Student: The target is an exonuclease domain-containing protein from Chryseobacterium, possibly just one domain, with this sequence: MKTTNQIIIVDLEATCWENDRIPIGQKVDIIEMGICKLDLISNTISQKQSIYVIPERSEINSFCTKLTGITPQLIEEKGIYFEEACEKIRDEYNPELLTWAGYGNFDREQIIEQSDWLGIENPFSEQYLDVMYEFKRHFRLYKSMGLKRALDYLKMDFEGNHHSGADDAYNTAKILNKILE

The starting design is a 64-residue minibinder: MKYKDLSKAERVEMALYDEKVKEYENYLLGIDDDDDDDDDELDELVQLIQDIADQIYIKYYINR

Computed backbone of the complex, before any changes:
């Protein structure tokens, strides 16, 4: 049995459409992977970054840019393909034996779906925590709360910019670390 | 041993176990993640099962 003292936190931004109406022939694709590492011994969060990803099955429209802050130009300048992003994560985080976490199940499900579509291995382990569910269970709530509302519930400030993947991952790590106290 | 005596790493391991139990409960009970149903009795049952799962985990996996 392996006990981990470090958790990888992810938060994705993906292509999205008004009213969640996906155009025929397109699919939801990751355009940003926010990522950081939470150390459970020192209670510190480190290695916060955004990895921008080139969507291969859809395009970034103006609605998506308005919601995420991510422009086609940013992806042209800084984006890498999903397989390259996975390799970068393997190199920098050594994630295979670590628990990973996100706020809700979308992040896990999307990474698995895109890995399967490309026929590549998911860089993360099978040990995933849904921090949104863990928050709900910890406080015995009837309904889940979004990230900002959960921080407000804990009387903690949101640090950084909304819908920045890196900042959302960081704030998710803050919530997880708090509810593990 | 009680929950308060667990390290954060042990609490994470228990949470991983509990989420596996939740996935099985959702399958058996037909619960949809997007459901905004106000069925308080079902929610209470799920929470009770999760509390029992915590006790089992502490007894058999943490206390060895």
């Amino acid at each position: 049995m392996k006990t981990t003292n470090q958790i990888i936190i992810v938060d994705l931004e993906a292509t999205c459409w008004e009213n969640d109406r996906i155009p025929i022939g397109q699919k939801v694709d990751i355009i940003e992977m926010g990522i950081c590492k939470l150390d459970l011994i020192s209670n510190t969060i480190s290695q916060k970054q955004s990895i921008y990803v080139i969507p291969e099955r859809s395009e970034i429209n103006s609605f998506c840019t308005k919601l995420t802050g991510i422009t086609p130009q940013l992806i042209e300048e800084k984006g890498i393909y999903f397989e390259e992003a996975c390799e970068k994560i393997r190199d920098e985080y050594n994630p295979e034996l670590l628990t990973w976490a996100g706020y809700g199940n979308f992040d896990r499900e999307q990474i698995i779906e895109q890995s399967d579509w490309l026929g590549i291995e998911n860089p993360f382990s099978e040990q995933y925590l849904d921090v949104m569910y863990e928050f709900k269970r910890h406080f015995r709530l009837y309904k889940s709360m979004g990230l900002k509302r959960a921080l407000d519930y804990l009387k903690m400030d949101f640090e950084g910019n909304h819908h920045s993947g890196a900042d959302d991952a960081y704030n998710t790590a803050k919530i997880l670390n708090k509810i593990l106290e | 041993m009680k929950y308060k005596d667990l390290s954060k790493a042990e609490r994470v391991e228990m949470a991983l176990y509990d989420e596996k139990v939740k996935e099985y409960e959702n399958y058996l009970l037909g619960i949809d993640d997007d459901d905004d149903d106000d069925d308080d009795e079902l929610d209470e049952l799920v929470q009770l099962i999760q509390d029992i799962a915590d006790q089992i985990y502490i007894k058999y996996y943490i206390n060895r």

Where do they meet?

Tutor: The binder's first helix lies across a largely hydrophobic patch formed by the target's Ile7, Leu40, Thr99, Leu129 and Leu180, and continues past Tyr133 and Arg137. Its second helix faces the target's Arg137, Arg140 and Tyr142. All structures and binding changes here are computed, and none is confirmed by measurement. Each variant is compared with the baseline, the best design so far.

Student: The binder's Lys22 rests against the target's Tyr133. What does p.Lys22Glu do?

Tutor: It comes out behind in the prediction. Glu22 only grazes Tyr133, and some packing elsewhere disappears. The shorter, charged side chain probably covers the ring less well.

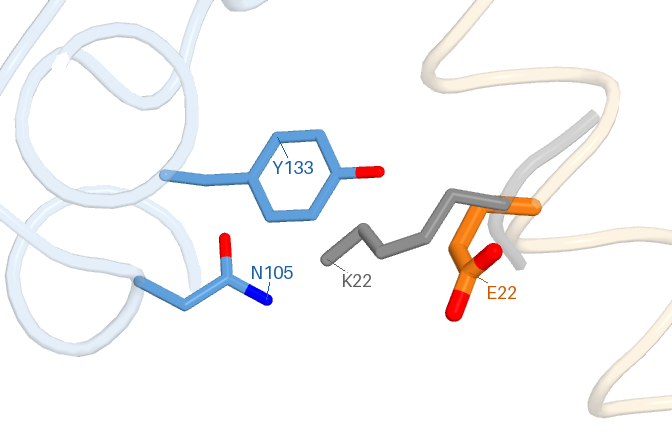
The p.Lys22Glu site near Asn105 and Tyr133, with the old side chain gray, the new one orange and target residues blue. These views use one predicted model apiece and draw its polar contacts as dashes; only those that persist from model to model count as bonds in the text.

Student: The binder's Val12 nestles among the target's Ile7, Thr99, Leu129 and Leu180. What about p.Val12Ile?

Tutor: It is predicted to be neutral. Ile12 trades Leu129 for Leu176 and keeps the other neighbors, so the pocket seems to tolerate an extra carbon without rewarding it.

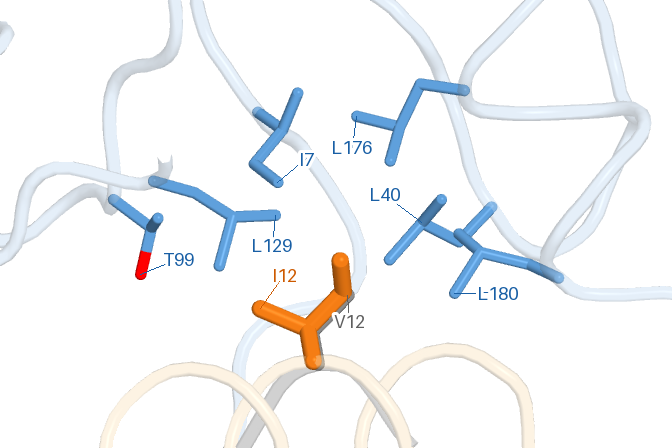
The p.Val12Ile edit amid target residues including Ile7, Thr99, Leu129, Leu176 and Leu180.

Student: Back at Lys22, against the target's Tyr133, how does p.Lys22Met fare?

Tutor: Predicted binding is about the same. Met22 still lies against Tyr133. Taken with the glutamate result, this suggests that a long nonpolar stretch matters more here than a positive charge.

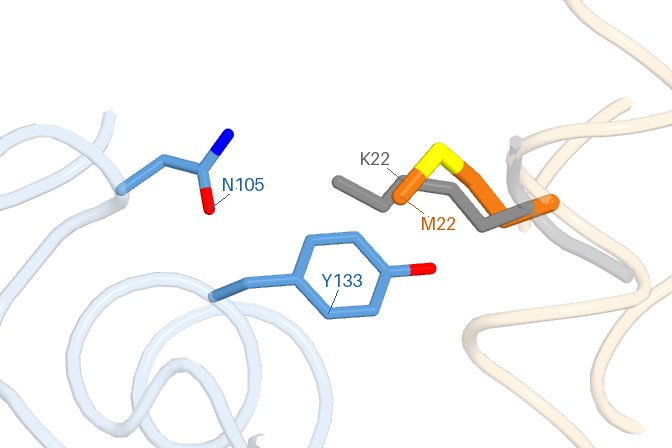
The p.Lys22Met edit with the target's Asn105 and Tyr133.

Student: The binder's Gln47 touches and hydrogen-bonds to the target's Arg140. What happens with p.Gln47Leu?

Tutor: The prediction shows no real change. Leucine cannot make that hydrogen bond and leans on Arg137 instead, so one interaction may offset the other.

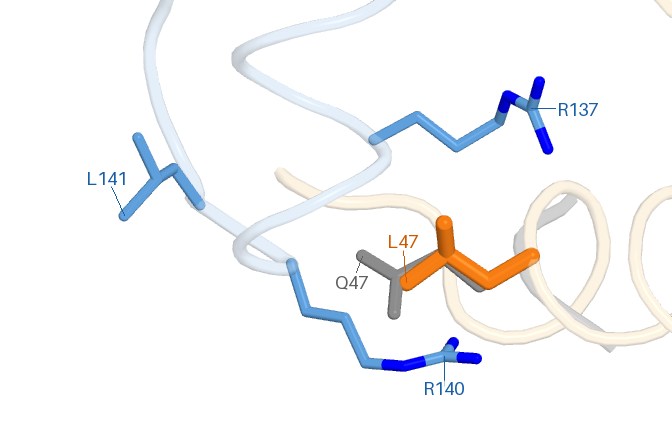
The p.Gln47Leu edit beside the target's Arg137, Arg140 and Leu141.

Student: And p.Val12Trp, where valine sits in the target's pocket around Ile7 and Leu180?

Tutor: The predicted effect is strongly negative. No reliable bound arrangement emerges, so I cannot describe new contacts. The indole is probably too large for the space.

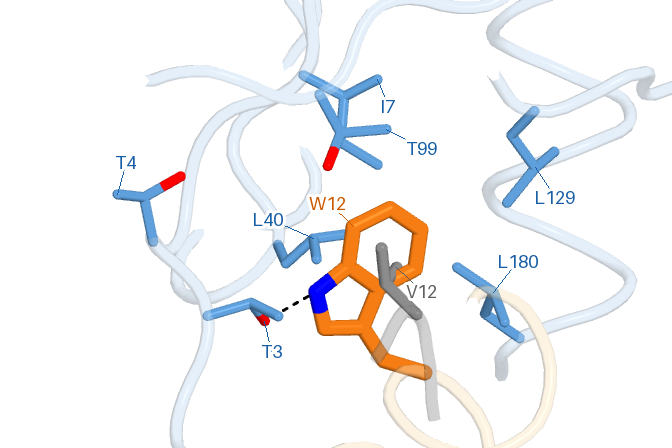
The p.Val12Trp site with target residues including Ile7, Leu40, Thr99, Leu129 and Leu180.

Student: What does p.Val12Tyr do in that same hydrophobic pocket?

Tutor: It is predicted to diminish binding. Tyr12 reaches Leu40 and hydrogen-bonds to Thr99, but the binder shifts, and its Lys8 and Arg11 lose backbone hydrogen bonds to the target's Asn177 and Leu180, respectively. Making room for the ring apparently costs more than it returns.

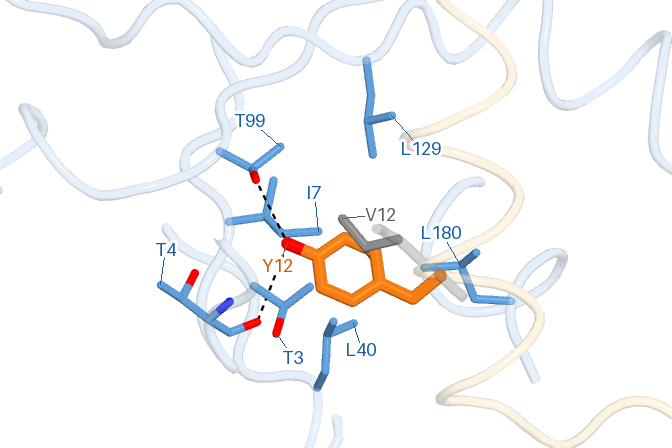
The p.Val12Tyr edit among target residues including Ile7, Leu40, Thr99, Leu129 and Leu180.

Student: Glu25, in the binder's first helix, has no lasting contact with the target. What about p.Glu25Val?

Tutor: It comes out far ahead in the prediction and becomes the baseline. The contacts do not explain why: Val25 makes no lasting contact either, and the binder even loses interactions, including Asp54's salt bridge to the target's Arg137. Removing a charge from this very acidic binder might help its helices settle, but that is conjecture.

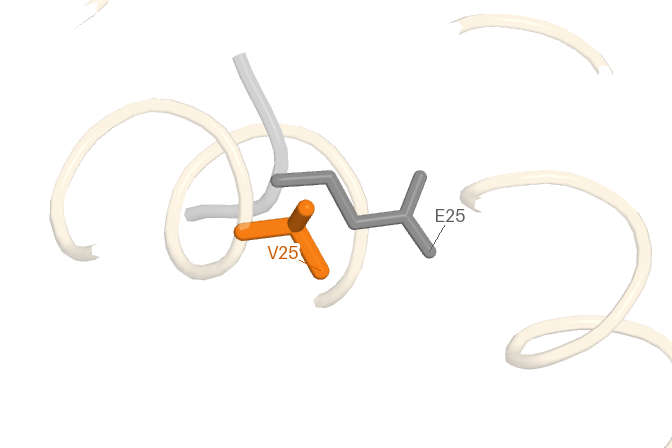
The p.Glu25Val edit, with no target residue near enough to draw.

Student: In this baseline, Gln47 still hydrogen-bonds to the target's Arg140. How does p.Gln47Tyr do?

Tutor: It is predicted to boost binding, so it joins Val25 in the baseline. Tyr47 lies against Arg137 and Arg140 and hydrogen-bonds to the backbone of Leu141. The binder's Asp40 and Glu44 also gain contact with the target's Tyr142. Aromatic rings pair well with arginine, and the ring plus hydroxyl probably offers what leucine could not.

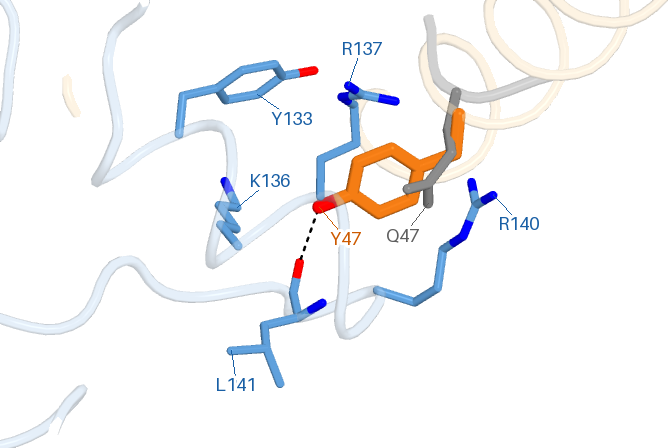
The p.Gln47Tyr edit with the target's Tyr133, Lys136, Arg137, Arg140 and Leu141.

Student: The binder's Arg11 touches the target's Leu180 and hydrogen-bonds to the backbone of Leu180 and Glu181. What about p.Arg11Lys?

Tutor: The predicted effect is negligible, so arginine stays. Lys11 preserves those interactions, suggesting that either long, positive side chain suits the target's C-terminal end.

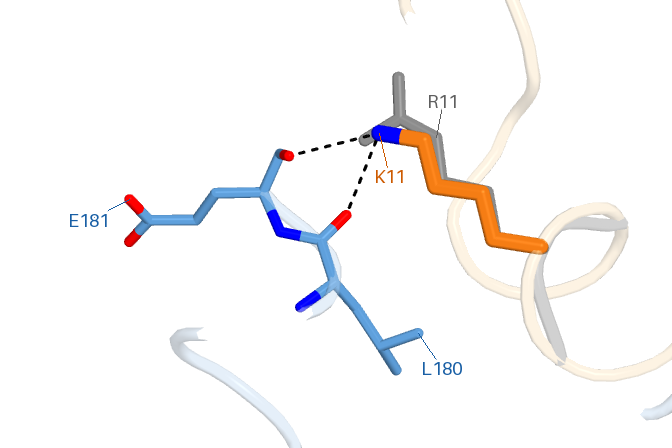
The p.Arg11Lys edit beside the target's Leu180 and Glu181.

Student: The binder's Tyr17 does not consistently touch the target. What follows from p.Tyr17Arg?

Tutor: It is predicted to be highly deleterious, and the binder has no dependable placement. No lost target contact of Tyr17 accounts for that. The ring may support the binder's own fold.

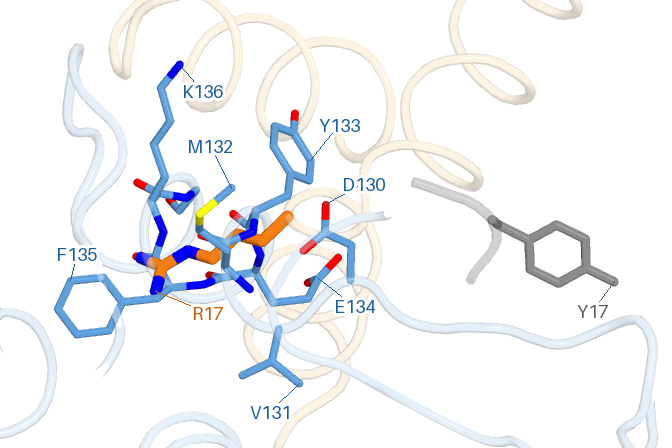
The p.Tyr17Arg variant laid onto the baseline's pose, with the target's Asp130 through Arg137.

Student: Tyr61, in the binder's second helix, also lacks a stable target contact. And p.Tyr61Val?

Tutor: It comes out level in the prediction. Val61 does not engage the target either, so this ring seems dispensable.

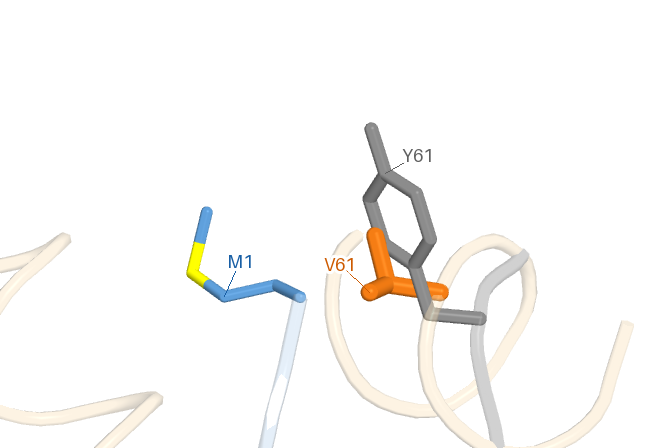
The p.Tyr61Val edit with the target's Met1.

Student: The binder's Asp18 sits against the target's Arg137 in a salt bridge. What does p.Asp18Tyr do?

Tutor: It is predicted to diminish binding sharply. Tyr18 still touches Arg137, but the salt bridge is gone, and the binder's Leu16 loses the target's Tyr128. Ring contact apparently cannot replace charge pairing here.

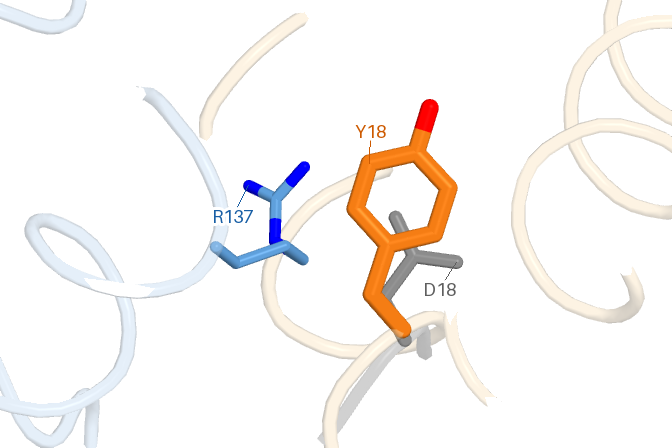
The p.Asp18Tyr edit beside the target's Arg137.

Student: What about p.Asp18Trp, at that same salt bridge?

Tutor: The predicted effect is negative, though less so than with tyrosine. Trp18 touches Arg137 and Tyr133 and hydrogen-bonds to the latter, which may partly compensate for the missing salt bridge. Asp18 stays.

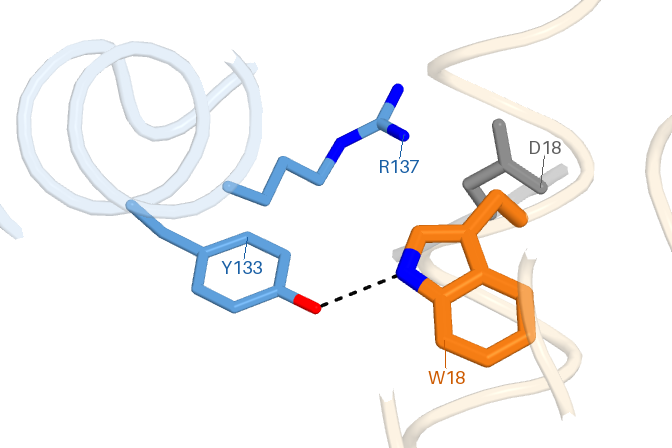
The p.Asp18Trp edit with the target's Tyr133 and Arg137.

Student: The binder's Ala9 just brushes the target's Thr3, Thr4, Asn5 and Leu40. How does p.Ala9Glu fare?

Tutor: It is predicted to be neutral. Glu9 settles against Thr4 without gaining a salt bridge, and that peripheral contact seems to add little.

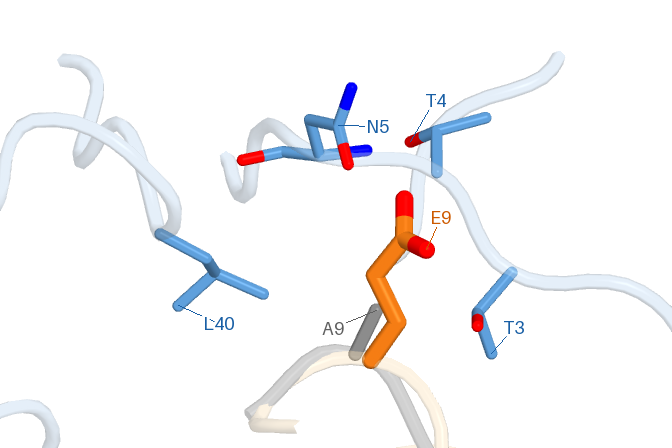
The p.Ala9Glu edit near the target's Thr3, Thr4, Asn5 and Leu40.

Student: Returning to Tyr17, with no regular partner on the target, what about p.Tyr17Phe?

Tutor: Predicted binding holds steady. Phe17 has no regular partner either, and new polar contacts from the binder's Asp33 and Asp37 bring no net gain. Considering the arginine variant too, the ring seems to matter while the hydroxyl does not.

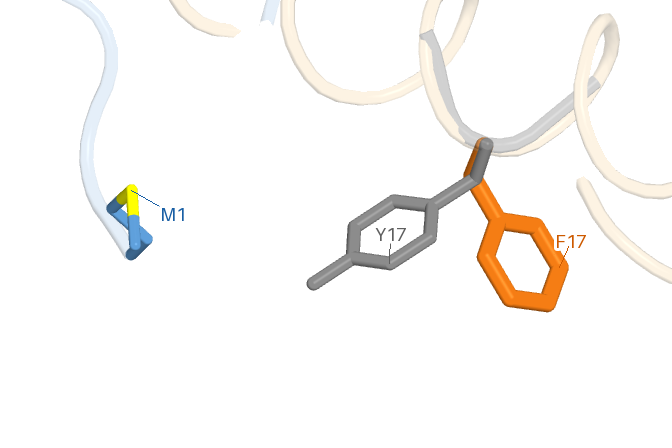
The p.Tyr17Phe edit with the target's Met1.

Student: The binder's Lys8 lies against the target's Leu40, Leu180 and Glu181, and hydrogen-bonds to Asn43 and Asn177. What happens with p.Lys8Tyr?

Tutor: It comes out far behind in the prediction, with no trustworthy docked structure. Lysine can thread its carbon chain between leucines and present its amino group to asparagines. A rigid ring probably cannot do both.

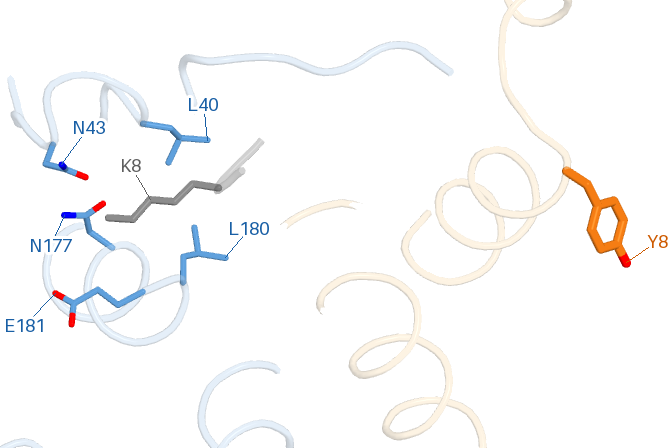
The p.Lys8Tyr variant laid onto the baseline's pose, with the target's Leu40, Asn43, Asn177, Leu180 and Glu181.

Student: The binder's Ala15 lightly touches the target's Leu129, Glu134 and Arg137. And p.Ala15Tyr?

Tutor: It is predicted to be severely deleterious, and the model cannot place the binder with confidence. The helix probably passes too close to the target here to admit a ring.

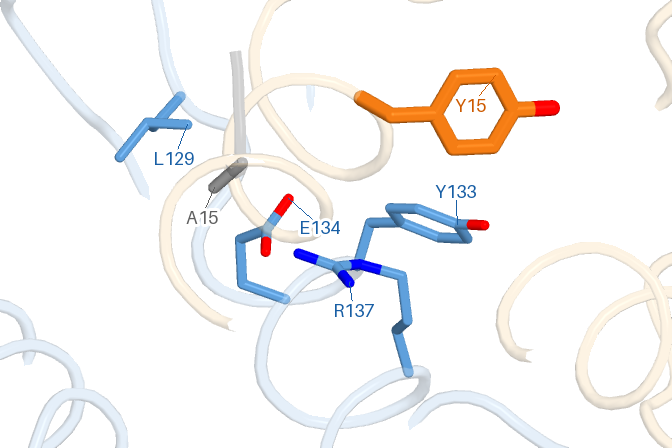
The p.Ala15Tyr variant laid onto the baseline's pose, with the target's Leu129, Tyr133, Glu134 and Arg137.

Student: In the baseline, Glu13 only skims the target's Met1, Lys2 and Thr3. What does p.Glu13Lys do?

Tutor: The predicted effect is essentially nil. Lys13 makes just glancing contact with Thr3, so charge seems unimportant at this edge.

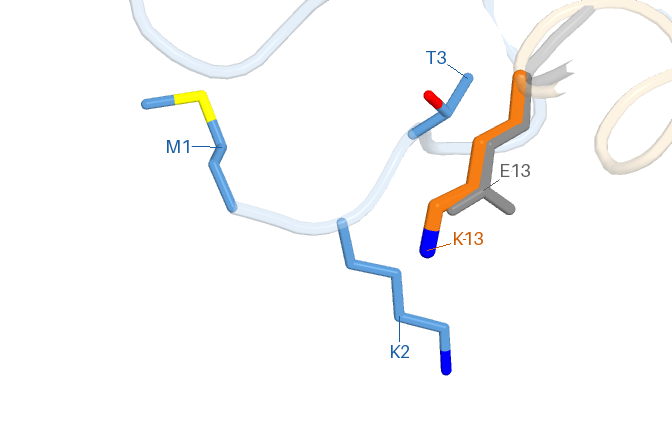
The p.Glu13Lys edit near the target's Met1, Lys2 and Thr3.

Student: Which design is best overall?

Tutor: The one carrying p.Glu25Val and p.Gln47Tyr, which comes out far ahead of the start in the prediction and has a confidently modelled interface. Its sequence is: MKYKDLSKAERVEMALYDEKVKEYVNYLLGIDDDDDDDDDELDELVYLIQDIADQIYIKYYINR

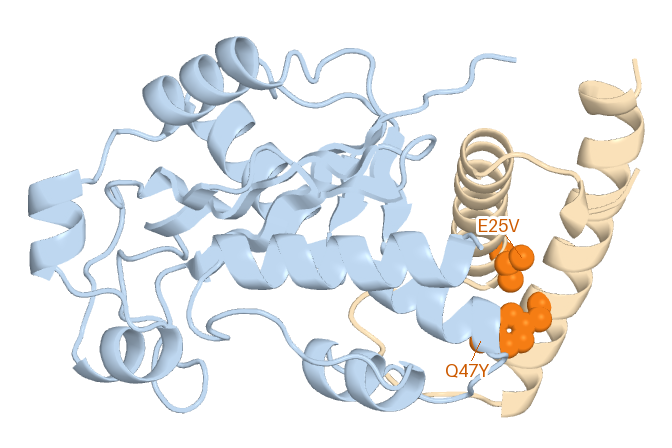
The final complex, with the target pale blue, the binder pale orange and side chains differing from the start as orange spheres.

Student: So what does this target want from a binder?

Tutor: Along the first helix, the predictions favor lysine at 8, reaching the target's Asn43 and Asn177, and arginine or lysine at 11 for its C-terminal backbone. They favor valine or isoleucine at 12 in the hydrophobic pocket, a small residue at 15, aspartate at 18 opposite Arg137, and lysine or methionine at 22 against Tyr133. The binder's Leu16 and Glu19 also contact the target around Leu129, though neither is varied.

On the second helix, they favor tyrosine at 47 against the target's Arg137 and Arg140. Nearby, the binder's Asp38, Asp43 and Asp51 pair with the target's Lys143, Lys136 and Arg140, respectively, though their individual value is untested. Away from direct contact, valine at 25 and an aromatic ring at 17 are preferred, for uncertain reasons. The predictions argue against bulky rings at 8, 12, 15 and 18, arginine at 17 and glutamate at 22.